A phenylalanine on one of the target's helices, surrounded by hydrophobic side chains of the binder, was the landmark of this site. The target was the LysR substrate binding domain-containing protein from Pelosinus propionicus, possibly just one domain of it, and the binder was an 85-residue minibinder. All structures and outcomes here were computed, and none was measured in an experiment.

Target sequence: MQGRVDCSFIRIPTCKQLKATFLKRDPLVAVLPEKHILAKEVCFPISALSEYPYIKLNEGVDDEISEIFEIHQITPTVHFTEKDDYAIIAMVESELGISVLPKLVLENTSRKIICKELEIPAYRDLGIAIKDKSLISSSTEKFLSYVQLWVSEEYDLSL

Starting binder: SLTQRLTFPVGGLEIIMEVSPSTAEFVIEAMDWMVKAFQMLTKEEQAELRDDLISMSDRLIEAMKEFPRFPEYKRQLEALKAKVQ

The binder's second strand paired with the target at A129 and K131, while its first two helices covered the target's F143. Each design was made from the baseline, the best binder up to that point, and compared with it. Mutations always refer to the binder.

## Design 1: A37G

A37, in the first helix, lay against the target's F143, Y146 and V147. With glycine there, the binder was predicted to bind more tightly, and this became the baseline. G37 only grazed those residues and W150, but the binder's F38 now reached F143. Removing the methyl group may have let the helices sit closer.

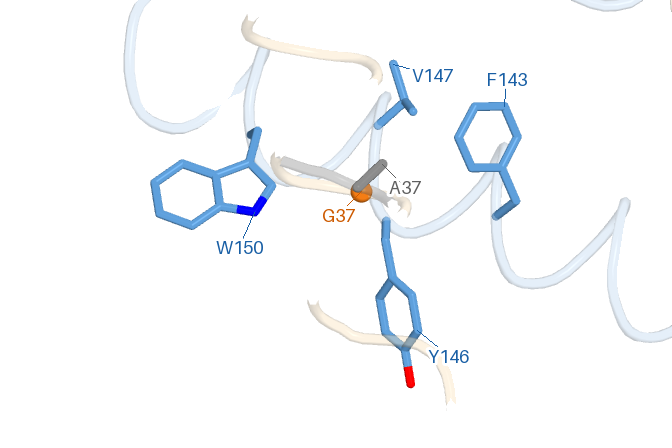
A37G beside target F143, Y146, V147 and W150, with the old side chain gray, the new one orange and target residues blue. Dashes in these pictures mark polar contacts in a single prediction; only those that persist from model to model count as bonds in the text.

## Design 2: L13D

L13, on the second strand, touched the target's I130, D132, I136 and T140. Aspartate was predicted to weaken binding and was dropped. It kept only I136, and the backbone hydrogen bond from binder G12 to target K133 disappeared. A carboxylate probably suited this largely nonpolar pocket poorly.

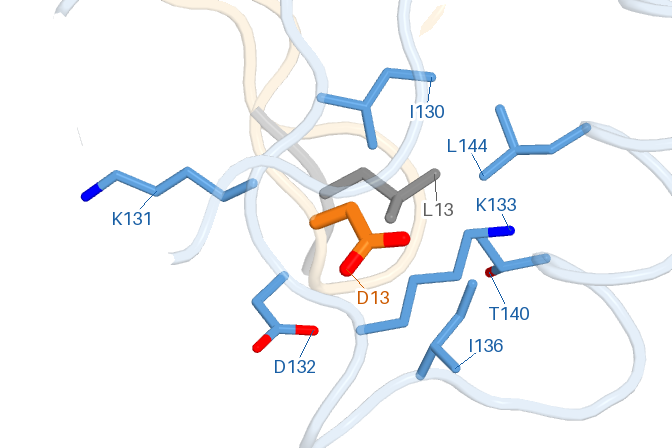
L13D near target I130, D132, I136 and T140.

## Design 3: M34L

M34, in the first helix, rested on the target's F143 and V147. Leucine left predicted binding essentially unchanged, so the baseline stayed. It touched the same pair, suggesting that either hydrophobic side chain could fill the space.

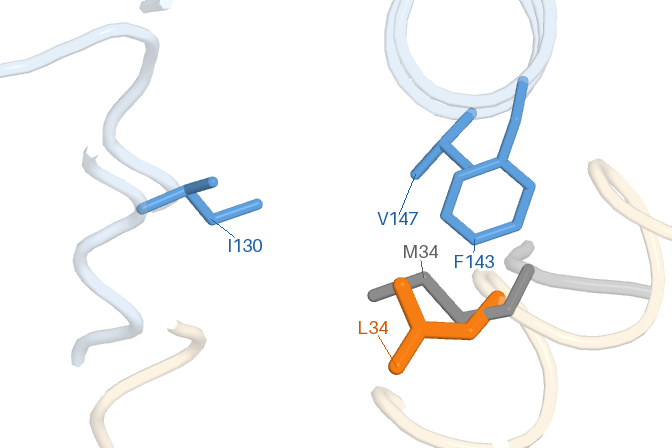
M34L with target I130, F143 and V147.

## Design 4: W33H

One position earlier, W33 spanned the target's F22, I128, V151 and Y155. The histidine variant was a poorer predicted binder and was set aside. H33 reached only V151 and E154, its smaller, more polar ring apparently unable to cover the same surface.

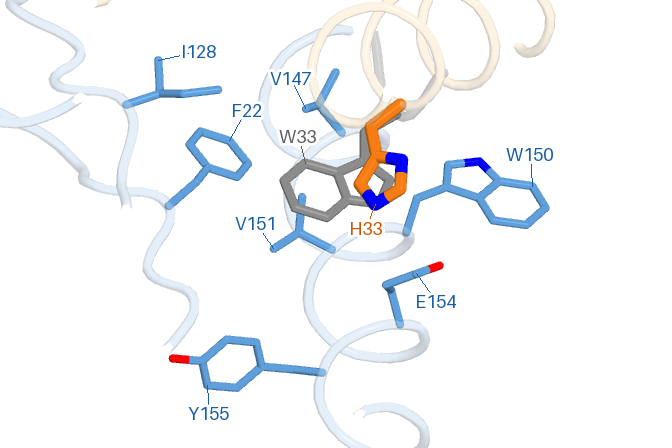
W33H among target F22, I128, V151, E154 and Y155.

## Design 5: F26Y

F26, also in the first helix, nestled against the target's K24, L126, G127 and I128. With tyrosine, the design was predicted to bind more weakly and was not kept. The ring held on to K24, met L104 and hydrogen-bonded to the target's D26, but left the other three residues. The hydroxyl may have drawn it out of its hydrophobic seat.

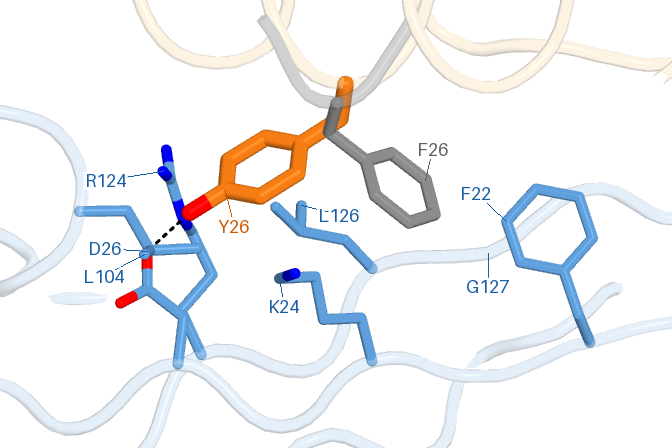
F26Y near target K24, D26, L104, L126 and G127.

## Design 6: S1T, G11L, M40W and E48N

The binder's S1 hydrogen-bonded to target E59, the G11 backbone to T140, and E48 to S137 and S139, while M40 leaned on Y146. Together, the four mutations were predicted to weaken binding greatly, and all were discarded. No reliable binding arrangement emerged. Crowding by leucine or tryptophan was plausible, but no single mutation could be blamed.

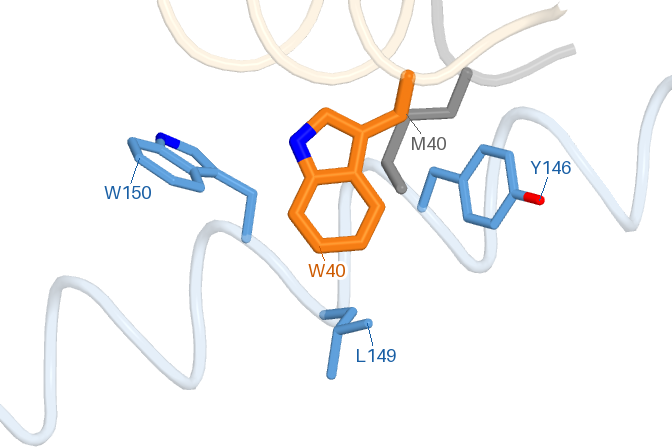
M40W, one of the four mutations, beside target Y146, L149 and W150.

## Design 7: T3S, E29L, M34L and P71A

The binder's T3 brushed target E59, M34 touched F143 and V147, and P71 had no stable contact. E29, in the first helix, formed a salt bridge with target K24 and a hydrogen bond with Y155, but sat near the like-charged E154. The combination gave a better predicted binder, and all four mutations entered the baseline.

L29 lay against target K24 and E154, L34 kept methionine's partners, and S3 and A71 made no lasting contact. Relief of charge repulsion at position 29 might have helped, though that mutation was never tested alone.

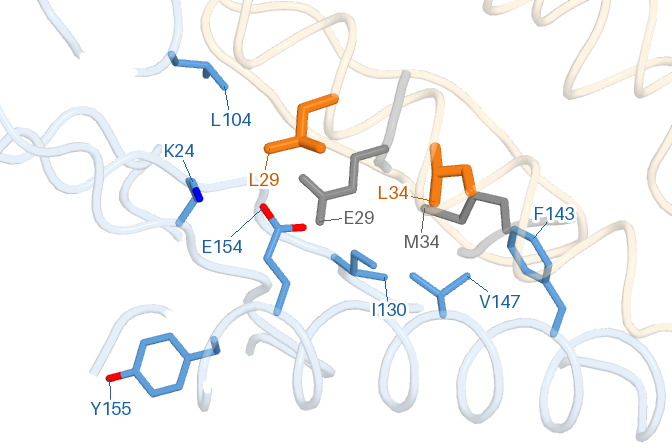
E29L and M34L with target K24, F143, V147, E154 and Y155.

## Design 8: Q76E

Q76, in the third helix, had no consistent partner on the target. Glutamate made no appreciable difference to predicted binding and was not adopted. It only skimmed target N108, probably too peripheral a contact to matter.

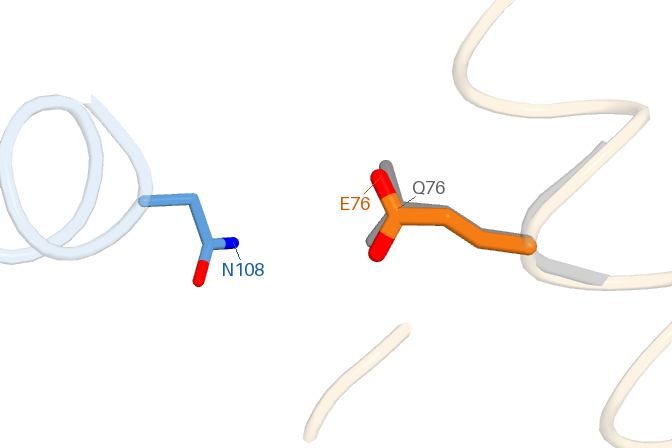
Q76E near target N108.

## Design 9: G37L

G37 lightly touched the target's F143, Y146, V147 and W150. With leucine, the binder was predicted to bind far more weakly, so glycine stayed. The complex could not be modelled with confidence. Taken with the earlier alanine result, this suggested very little room between the helices here.

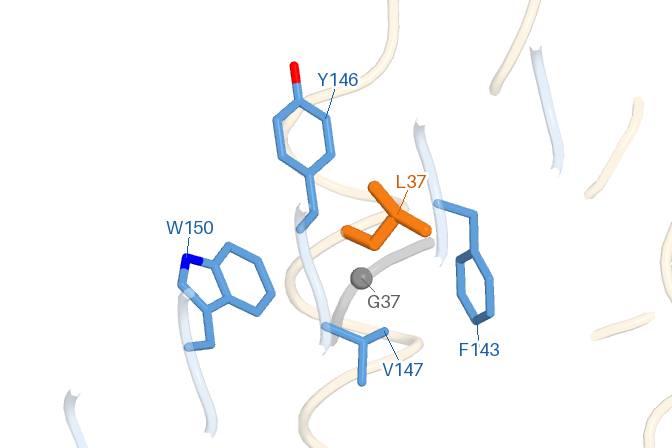
G37L facing target F143, Y146, V147 and W150.

## Design 10: L34A

L34 contacted the target's F143 and V147. Shortening it to alanine was predicted to weaken binding, and leucine was retained. A34 still touched F143 but lost V147, probably leaving a gap that both methionine and leucine had filled.

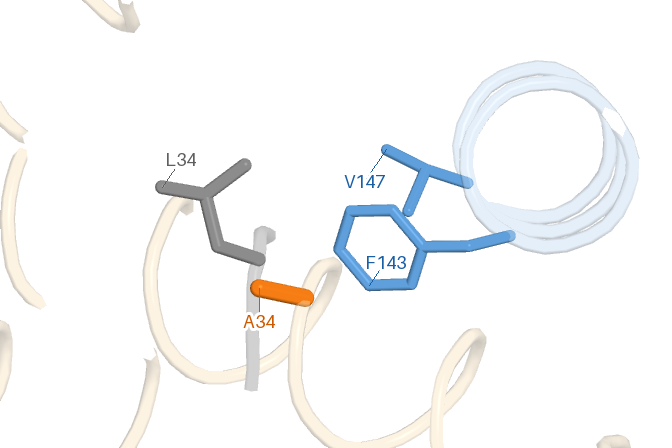
L34A against target F143 and V147.

## Design 11: E72F

E72, in the third helix, made no persistent contact with the target. Phenylalanine was predicted to strengthen binding and joined the baseline. Its ring settled against target N108, which likely added buried surface at the edge of the interface.

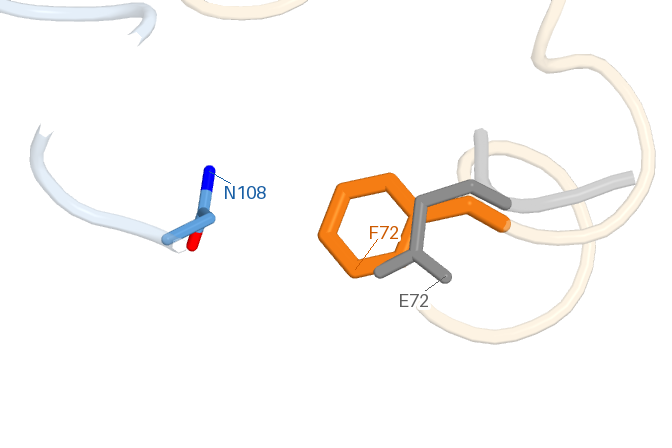
E72F beside target N108.

## Design 12: E18K

E18, on the second strand, formed a salt bridge with the target's R11. Reversing the charge produced a much poorer predicted binder, which was rejected. K18 found no stable partner, the binder shifted on the target, and its G12 lost the backbone bond to K133. Replacing attraction to the arginine with repulsion was the likely cause.

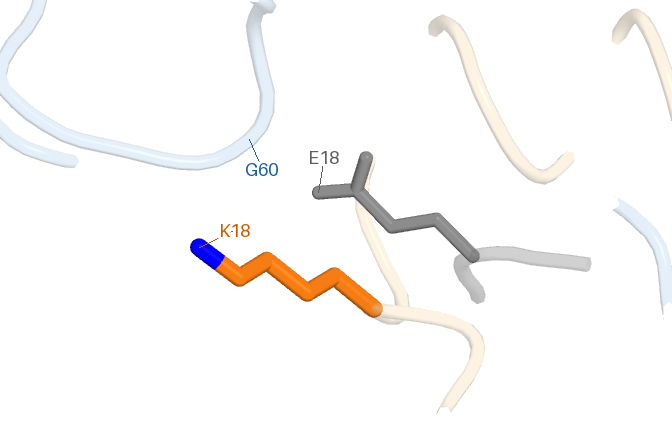
E18K near target G60, with the old binder laid onto the new pose.

## Design 13: F26I

F26 still sat against the target's K24, L126, G127 and I128. The isoleucine design was predicted to bind much more weakly and went no further. I26 kept only L126 of these, touching I10 and V105 instead. Since tyrosine had also fared worse, the pocket seemed to favor a flat ring without a polar tip.

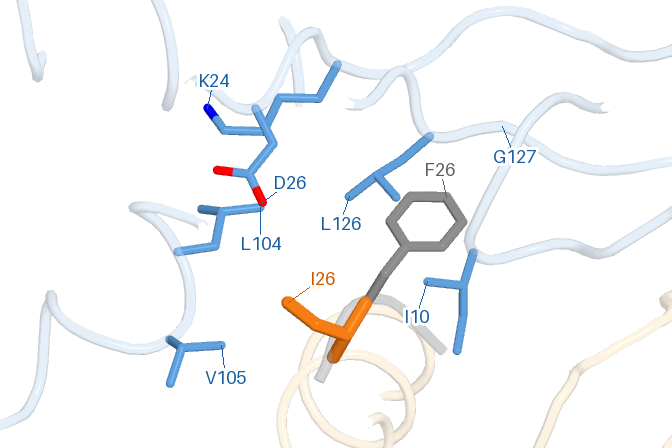
F26I among target I10, K24, V105, L126 and G127.

## Design 14: I16E

I16, on the second strand, touched the target's P13, C15, A129 and K131 and made a backbone hydrogen bond to A129. Glutamate was predicted to weaken binding sharply, so isoleucine remained. The backbone bond survived, but the side-chain packing vanished, suggesting that strand pairing needed hydrophobic support.

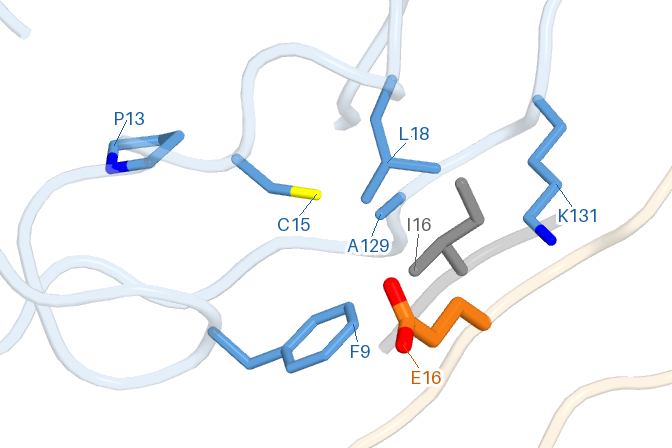
I16E with target P13, C15, A129 and K131.

## Design 15: W33I

In this baseline, W33 touched the target's F22, K24, V151 and E154, and hydrogen-bonded to E154. Isoleucine made a poorer predicted binder and was not carried forward. It reached just V151 and Y155. Like histidine, it lost F22, which pointed to a need for tryptophan's broad ring system.

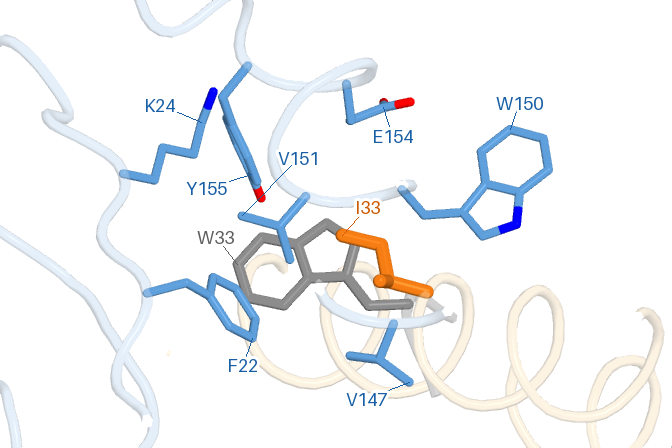
W33I near target F22, K24, V151, E154 and Y155.

## Design 16: L13D

L13 now touched the target's L144 as well as I130, D132, I136 and T140. Aspartate, tried on this later baseline, was predicted to weaken binding severely and was again dropped. D13 hydrogen-bonded to target T140 and the S137 backbone but lost I130, D132 and L144, while the binder's G11 and G12 lost their backbone bonds to the target. The new polar contacts apparently could not repay the cost of putting a charge in this pocket.

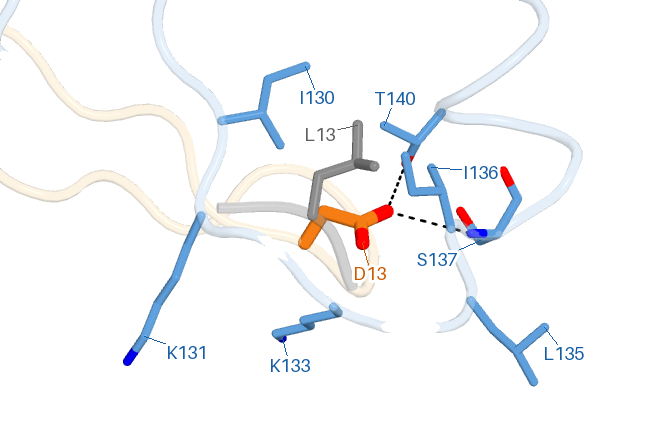
L13D near target I130, I136, S137 and T140.

## The best design and what the target favored

Design 11 was the best overall, carrying T3S, E29L, M34L, A37G, P71A and E72F. It was predicted to bind far more tightly than the starting binder, with a confidently modelled interface.

Final binder: SLSQRLTFPVGGLEIIMEVSPSTAEFVILAMDWLVKGFQMLTKEEQAELRDDLISMSDRLIEAMKEFPRFAFYKRQLEALKAKVQ

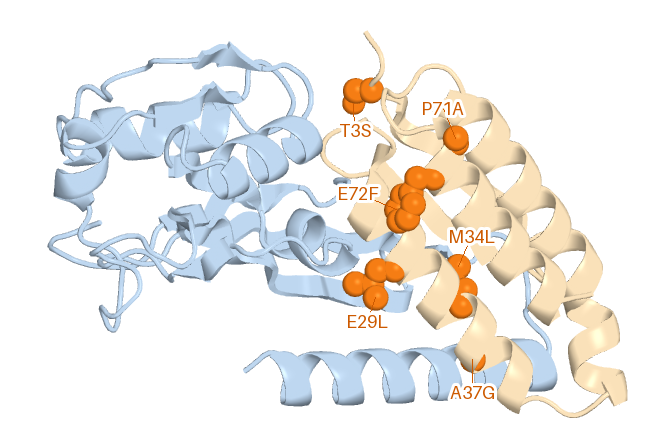
The final complex, with the target pale blue, the binder pale orange and side chains that differ from the start as orange spheres.

Along the binder's second strand, the predictions favored backbone pairing supported by hydrophobic side chains: L13 against target I130, I136 and L144, and I16 against P13 and A129. They also favored an acidic residue at binder position 18, opposite target R11.

In the first helix, they favored F26 over target L126 to I128, W33 reaching F22 and V151, leucine or methionine at 34 against F143 and V147, and glycine at 37. At the rim, the binder's F72 added a useful contact with target N108, whereas L29 was supported only as part of a group.

The changes to avoid, by these predictions, were acidic residues at binder positions 13 and 16, a positive charge at 18, tyrosine or isoleucine at 26, smaller side chains at 33, alanine at 34 and bulk at 37.